Nanobody replacements against a gamma-glutamylcyclotransferase

Target, gamma-glutamylcyclotransferase from a Vulcanimicrobiota bacterium (possibly a single domain): MAASSAAFVDSVFVYGLLKRGFSLHHHMAQGVFAGTATVQGALCSVGQYPGLVEGAGMVRGEVYRFADIAIALEVLDEIEEYDPSNPEQSEFVRRVRPATFDADKRVVQAWCYVYNRDTKGLAPIKPGVWEQPSP

Starting nanobody (VHH): EVQLVESGGGLVQAGGSLRLSCAASGRSISDYTVGWFRQAPGKERTFVARIGSIRGSTYYADSVKGRFTISRDNAKNTVYLQMNSLKPEDTAIYYCAAKDISLGIVKYAYWGQGTQVTVSS

This is the structural model for those sequences.
């Protein structure tokens, strides 16, 4: 499926607490689970949650499609604590990244929340998968 | 419903400090993004600072950055605004307000009654 640079992006890739079985997953209830997928990058531990950063590796997560992506992003921006009017102050920022589905290797453009702070001193999460943490 | 009560306002000289409190009741403050807003006489209410419920990320208006600090104490069910290096232009009624992100609400739906801060030169 080809898309132009101005294409409408209605998919969201999640790799942390919004995944199935994690504490914030209920906020994905208005989305349709599209499948497990990977994006290029690396994970770092940022306290009690992971952060997606630039890197050559692969990060494993889940893709959800939303019928009203504008409303979904308003909610998810609040969950991720991203302020689009003040991105420099935001710990996470919203970016579009290609996500590759595990099942068929199909690629979709998806919104991701990427870590926007200095990564010096942060522990890497080498498998690129956030595991279920204890509360 | 969550109810919010501000306190800690008063009269202070320029350069001084105050700490405002926003005490919540009815519900846990940990379920909410909490913001501070202020309204100077004859002006519209403007944003001051906010703290997120999940990550605790803080955001500040440019006019207060470096001088004000927002924080939360979930055990006391209270959000604080520490105001340092106060200036006469900080004079306003300060309101706290909450968004309930656990229900997907993106607007500040719950507001306190406000506390007056007056900074004299």
């Amino acid at each position: 499926m080809a898309a132009s640079s101005a294409a409408f992006v209605d998919s969201v890739f999640v790799y942390g607490l919004l995944k199935r079985g994690f504490s914030l997953h209920h906020h994905m209830a208005q989305g349709v689970f599209a499948g497990t997928a990977t994006v290029q990058g690396a994970l770092c531990s940022v306290g009690q949650y992971p952060g997606l950063v630039e890197g050559a590796g692969m990060v494993r997560g889940e893709v959800y499609r939303f019928a009203d992506i504008a409303i979904a992003l308003e909610v998810l921006d609040e969950i991720e604590e991203y302020d689009p009017s003040n991105p420099e102050q935001s710990e996470f920022v919203r970016r579009v990244r290609p996500a590759t589905f595990d099942a068929d290797k199909r690629v979709v453009q998806a919104w991701c929340y990427v870590y926007n702070r200095d990564t010096k001193g942060l522990a890497p999460i080498k498998p690129g998968v956030w595991e279920q943490p204890s509360p | 419903e969550v109810q919010l009560v501000e306190s800690g306002g008063g009269l202070v000289q320029a350069g001084g400090s105050l700490r405002l409190s926003c005490a919540a009741s009815g519900r846990s403050i940990s379920d909410y993004t909490v913001g501070w807003f202020r309204q100077a006489p004859g002006k519209e209410r403007t944003f001051v600072a906010r703290i997120g419920s999940i990550r605790g990320s803080t955001y500040y208006a440019d006019s207060v950055k470096g001088r004000f600090t927002i924080s939360r104490d979930n055990a006391k069910n209270t959000v604080y605004l520490q105001m340092n290096s106060l200036k006469p232009e900080d004079t306003a009624i300060y309101y706290c307000a909450a968004k309930d992100i656990s229900l997907g609400i993106v607007k500040y739906a719950y507001w306190g009654q406000g506390t007056q801060v007056t900074v004299s030169s």

The site on the target centered on an acidic stretch running from a helix (Glu74, Glu78, Glu80) into a loop (Glu81, Asp83), with Leu24, Tyr49, Val75, Ile79 and Phe92 supplying nonpolar surface. The starting nanobody's CDR2 gathered around target Glu81, while its CDR3 lay against the helix. Numbering is sequential along each chain and follows no antibody scheme. All structures, and all verdicts on whether binding rose, fell or held, were computed rather than measured.

1. I54L, in CDR2, was predicted to strengthen binding. Ile54 had rested against target Leu24 and Ile79. Leucine kept Leu24, left Ile79 and reached target Leu17 and Tyr49, while its backbone still hydrogen-bonded to target Glu81. Branching farther from the backbone probably suited this nonpolar patch. The variant became the working design.

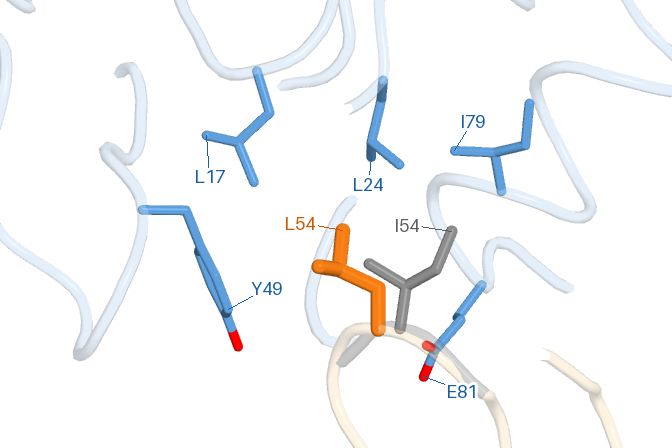
I54L, with the old side chain in gray, the new one in orange and target Leu17, Leu24, Tyr49, Ile79 and Glu81 in blue. Dashes in these pictures mark polar contacts in a single prediction; the text follows the consensus of the predictions, so the two can differ.

2. G56D+I101L+V106A scored far below the working design and could not be placed reliably on the target. In CDR2, the Gly56 backbone had bonded to target Glu81. In CDR3, Ile101 had touched target His27, Glu78 and Ile79, and Val106 had covered target Glu74, Val75 and Glu78. Aspartate may have been repelled by Glu81, or alanine may have covered too little of the helix, but these effects were not separated.

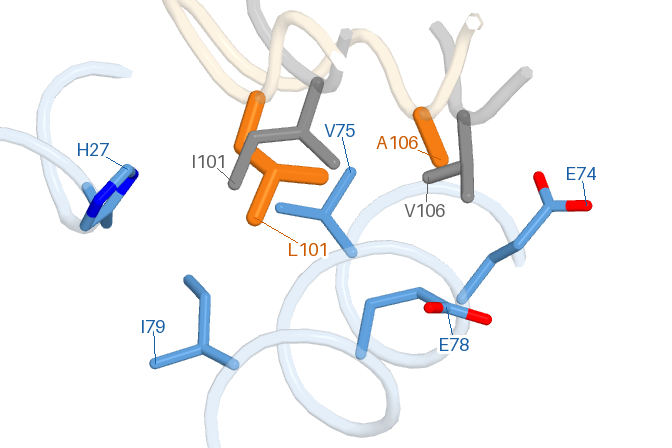
I101L and V106A beside target His27, Glu74, Val75, Glu78 and Ile79.

3. K99L+I101L+S102E, all in CDR3, made the nanobody more likely to bind, by the model. Leu99 still leaned on target Glu78 but gave up the lysine's salt bridge. Binder Arg50 formed a bridge to that glutamate instead, and binder Thr33 lost its hydrogen bond to it. Leu101 exchanged target His27 for Val75 while keeping Glu78 and Ile79, and Glu102 only grazed target His26. Better nonpolar packing, with Glu78 still paired, may explain the gain, though no single replacement could be credited. All three entered the working design.

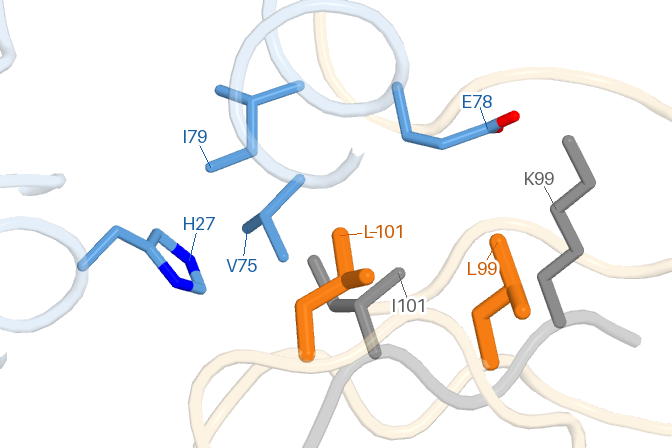
I101L and K99L with target His27, Val75, Glu78 and Ile79.

4. R55H, in CDR2, was computed to be unfavorable. Arg55 had lain against target Tyr49, Glu81, Glu91 and Phe92, and had held target Glu80 through a salt bridge and a hydrogen bond to its backbone. Histidine hydrogen-bonded to Tyr49 and Glu91 but lost those polar links to Glu80, and binder Leu54 slipped off target Leu24. A shorter, mostly neutral side chain apparently could not stand in for arginine.

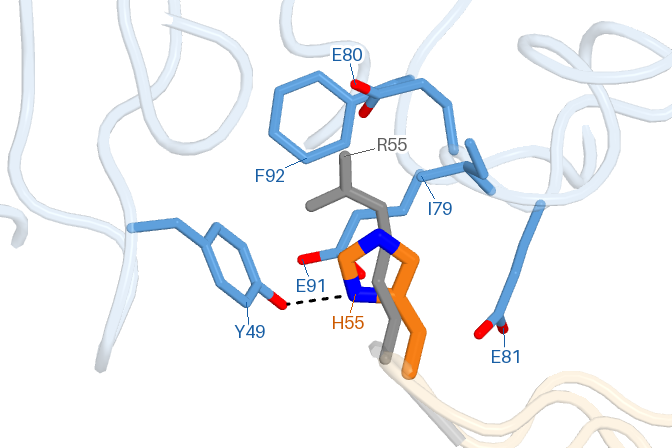
R55H among target Tyr49, Glu80, Glu81, Glu91 and Phe92.

5. I29V left predicted binding essentially unchanged. Neither side chain at this CDR1 position made lasting contact with the target, so removing a methyl group probably mattered little to the interface. The working design kept Ile29.

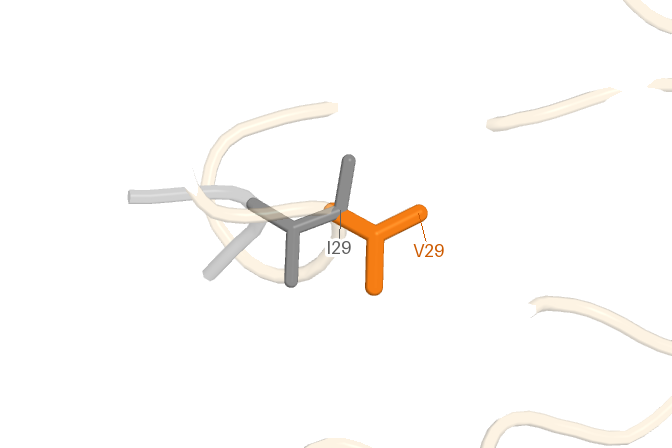
I29V, with no target residue near enough to be drawn.

6. G52R was predicted to weaken binding. Gly52, in CDR2, had only brushed target Glu81. Arginine formed a salt bridge with target Glu78 and a hydrogen bond to the Glu81 backbone, and binder Arg55 gained polar links to target Tyr49 and Glu91. However, binder Arg50 lost its bridge to Glu78, and the backbones of binder Ser53 and Gly56 let go of Glu81. The new contacts seemingly did not repay the disturbance to the loop.

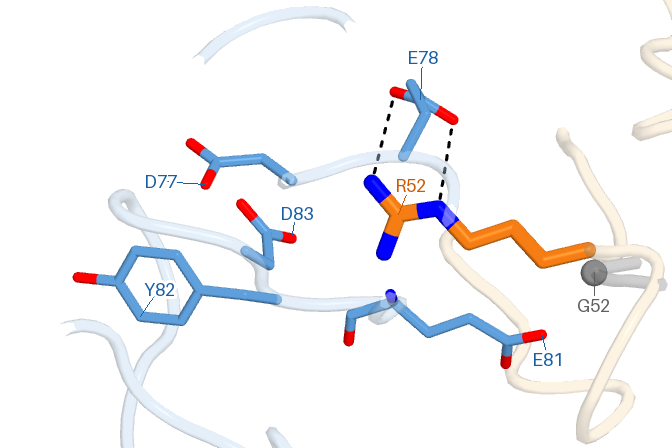
G52R near target Asp77, Glu78, Glu81, Tyr82 and Asp83.

7. With S53G+L54M+G104E, the nanobody was far less likely to bind, by the model, and no dependable arrangement emerged. In CDR2, Ser53 and Leu54 had bonded to target Glu81 through their backbones, with the leucine against target Leu24 and Tyr49. Gly104, in CDR3, had skimmed target Ile71 and Val75. A looser CDR2 or an added acid near the acidic helix could have been responsible, but the cause remained open.

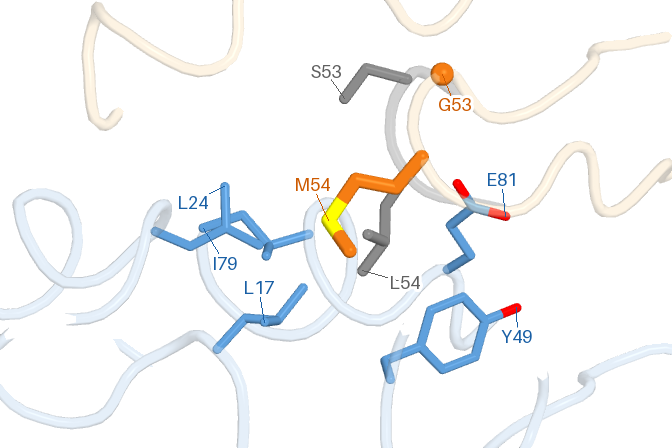
L54M and S53G with target Leu17, Leu24, Tyr49, Ile79 and Glu81.

8. S53T scored below the working design. Threonine kept this CDR2 position's backbone hydrogen bond to target Glu81, and binder Arg55 even gained a salt bridge with target Glu91. The contacts did not explain the decline, and Ser53 stayed.

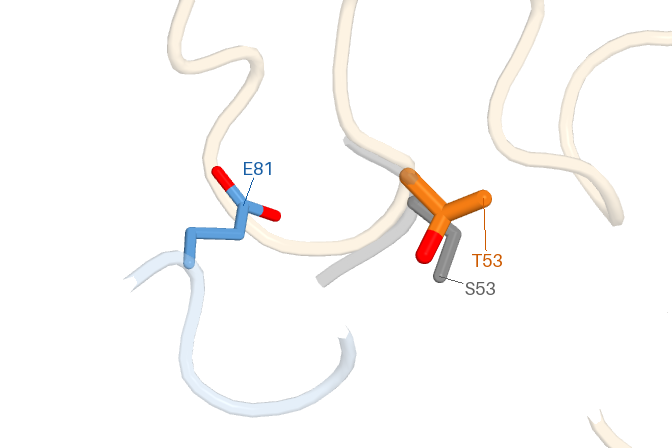
S53T next to target Glu81.

9. L101K was computed to be strongly unfavorable, and the model found no trustworthy placement. Leu101 had nestled against Val75, Glu78 and Ile79 on the target helix. Although lysine might seem to suit an acidic site, here it probably brought a charge onto the nonpolar valine and isoleucine.

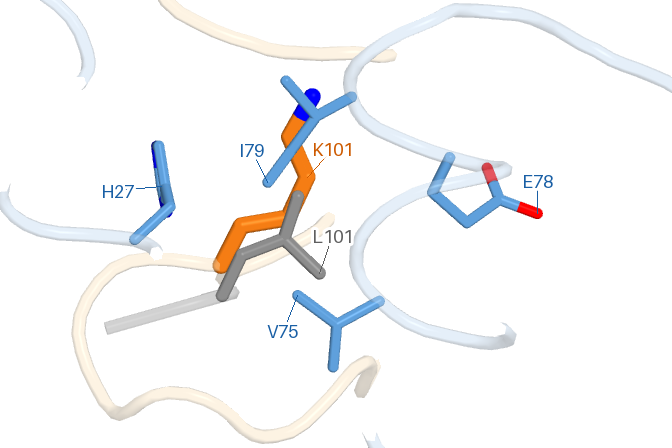
L101K facing target His27, Val75, Glu78 and Ile79.

10. G52S was predicted to weaken binding greatly, leaving the bound position uncertain. Glycine had scarcely touched target Glu81, so its value may have lain in the backbone shape it allowed CDR2. Serine fared worse than the much larger arginine of step 6, which argued against bulk as the sole cause.

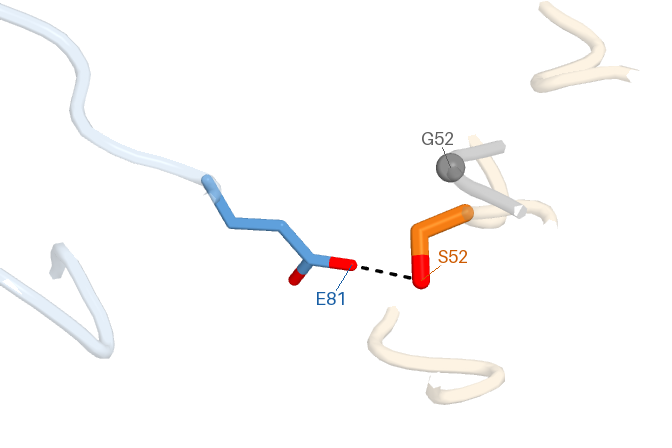
G52S beside target Glu81.

11. Y59R scored above the working design. Tyr59, in CDR2, had hydrogen-bonded to the backbone of target Glu81 and rested on target Asp83. Arginine gave up that bond, stayed against Asp83 and formed a salt bridge with it. Charge pairing at this end of the acidic stretch was probably worth more than the lost bond. Arg59 joined the working design.

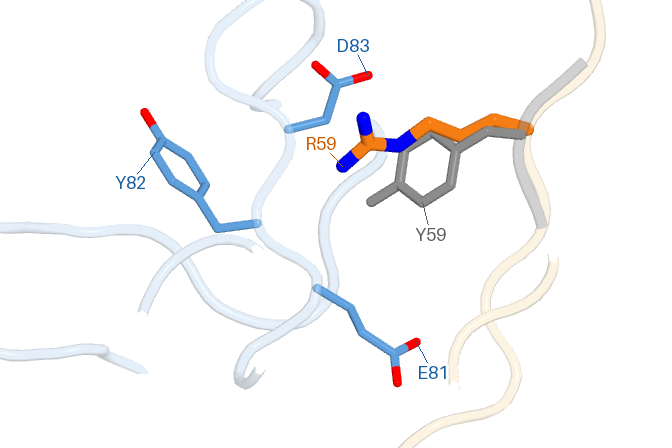
Y59R with target Glu81, Tyr82 and Asp83.

12. R55N made binding much less likely, by the model. Asparagine still touched target Tyr49 and Glu81 and hydrogen-bonded to target Glu91, but it lost target Glu80 and Phe92 altogether. Binder Gly56 also lost its backbone bond to Glu81. Together with the milder decline for histidine, which had kept more packing, this suggested that both the charge and the reach of Arg55 mattered.

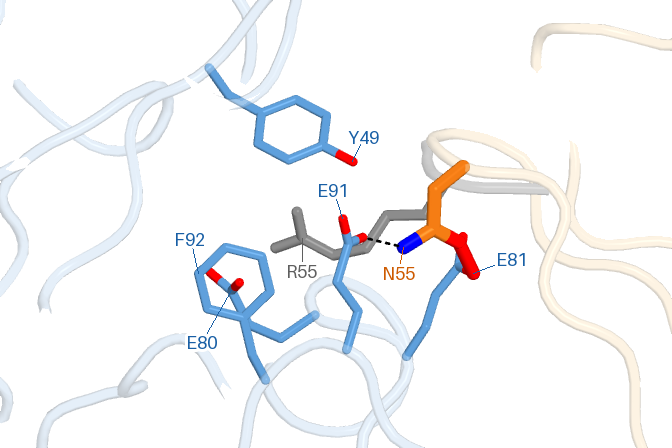
R55N among target Tyr49, Glu80, Glu81, Glu91 and Phe92.

13. T33S scored about level with the working design. This CDR1 position had lost its bond to target Glu78 in step 3, and neither threonine nor serine now engaged the target consistently. The replacement was not carried forward.

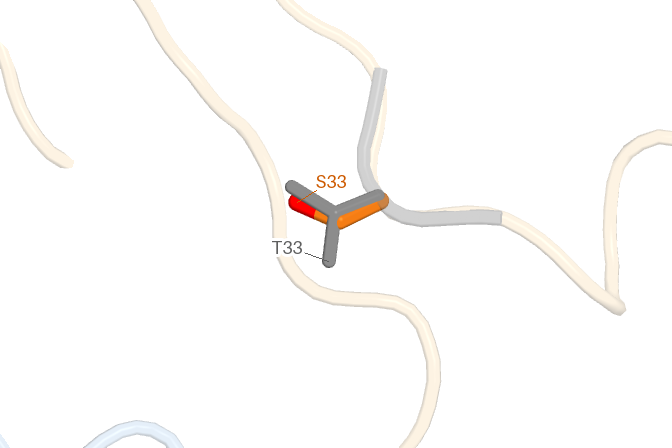
T33S, with no target residue within drawing distance.

14. R55W+L99Y+L101W was computed to be highly unfavorable and yielded no credible complex. It removed the CDR2 arginine that had paired with target Glu80, along with the CDR3 leucines that had covered target Val75, Glu78 and Ile79. Lost charge and crowding by aromatic rings were both plausible causes, but no one replacement could be blamed.

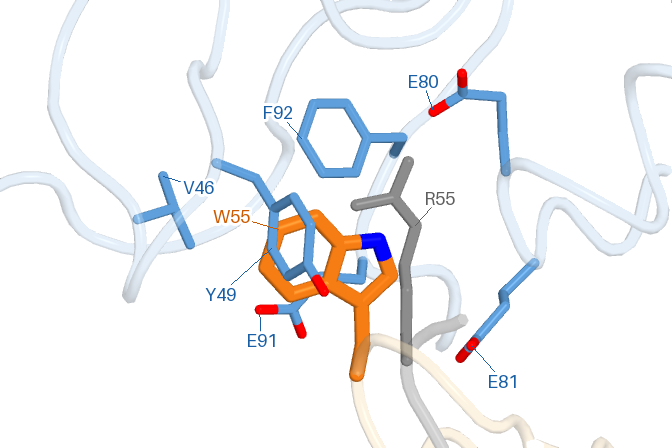
R55W with target Val46, Tyr49, Glu80, Glu81, Glu91 and Phe92.

15. G56Q was computed to be roughly neutral. Glutamine made the same backbone hydrogen bond to target Glu81 as glycine and added no other contact. This CDR2 position could evidently accept a side chain, so the loss of glycine alone was unlikely to explain step 2. The working design retained Gly56.

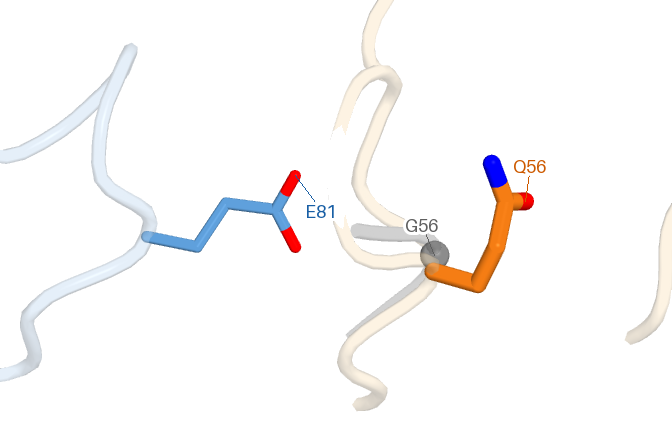
G56Q next to target Glu81.

16. G52N+R55I+V106R scored far below the working design, with a placement too doubtful for new contacts to be read. Binder Gly52 had sat by target Glu81, binder Arg55 had paired with target Glu80, and binder Val106 had lain on the helix. Single replacements at positions 52 and 55 had already scored poorly, so the effect of Arg106 could not be judged.

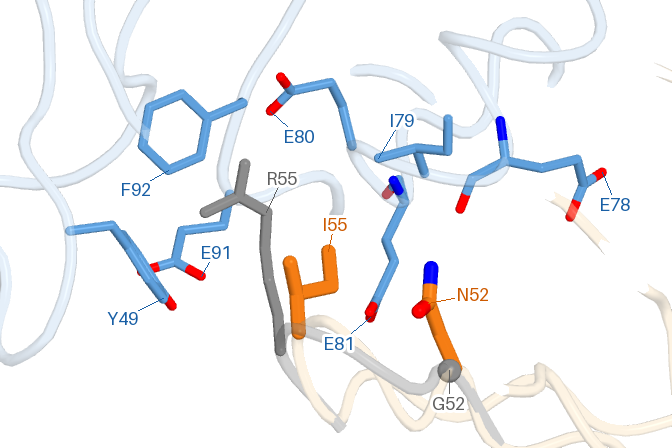
R55I and G52N, with the variant laid onto the earlier design's pose, near target Tyr49, Glu78, Glu80, Glu81 and Phe92.

17. L101Q was predicted to weaken binding sharply. Where leucine had packed against target Val75, Glu78 and Ile79, glutamine made only glancing contact with those residues and target His27. As with lysine, a polar tip appeared ill suited to this face of the helix. Leu101 remained.

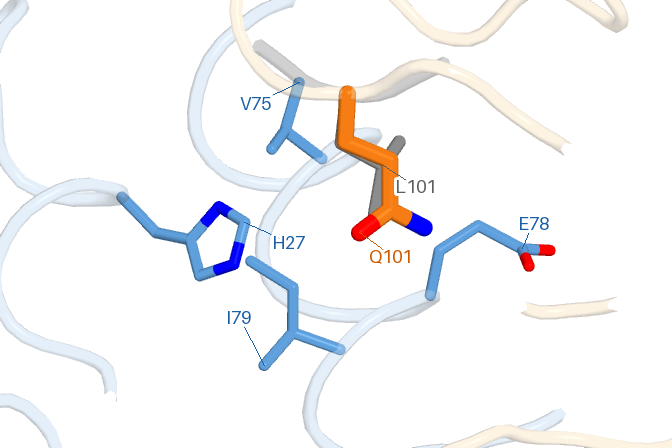
L101Q facing target His27, Val75, Glu78 and Ile79.

The best design overall was the working design from step 11, carrying I54L+Y59R+K99L+L101 in its contact surface and Glu102 at the edge, or in full I54L+Y59R+K99L+I101L+S102E. It scored far above the starting nanobody, and its interface was predicted with moderate confidence.

Final nanobody: EVQLVESGGGLVQAGGSLRLSCAASGRSISDYTVGWFRQAPGKERTFVARIGSLRGSTRYADSVKGRFTISRDNAKNTVYLQMNSLKPEDTAIYYCAALDLELGIVKYAYWGQGTQVTVSS

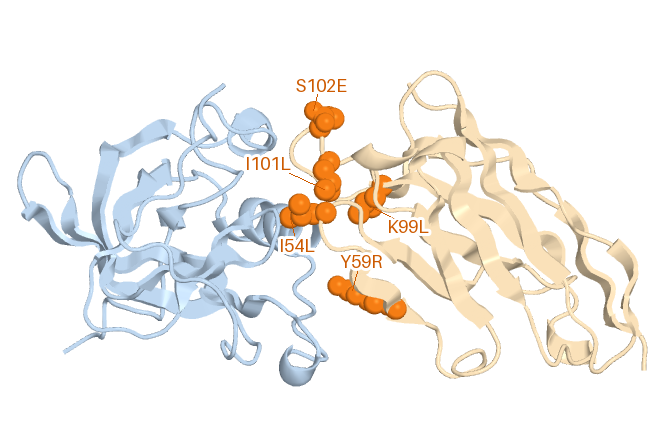
The whole final complex, with the target in pale blue, the binder in pale orange and the side chains that differ from the start as orange spheres.

For this target, the predictions favored a CDR2 whose backbone, from Ser53 to Ser57, cradled target Glu81, with arginines meeting the surrounding acids. Binder Arg50 paired with target Glu78, binder Arg55 with target Glu80, and binder Arg59 with target Asp83. Elsewhere they favored medium-sized aliphatic side chains: binder Leu54 against target Leu24 and Tyr49, and binder Leu101 against target Val75 and Ile79. Binder Leu99 and Val106 also lined the helix, although neither position was tested alone.

Within the binder, conservative replacements at 29 and 33, or glutamine at 56, made little computed difference. The predictions argued against a side chain at 52, threonine at 53, a shorter neutral residue at 55, and a polar or charged residue at 101. Even on this acidic surface, added positive charge was favored only where it reached an acid without unsettling CDR2 or displacing nonpolar packing.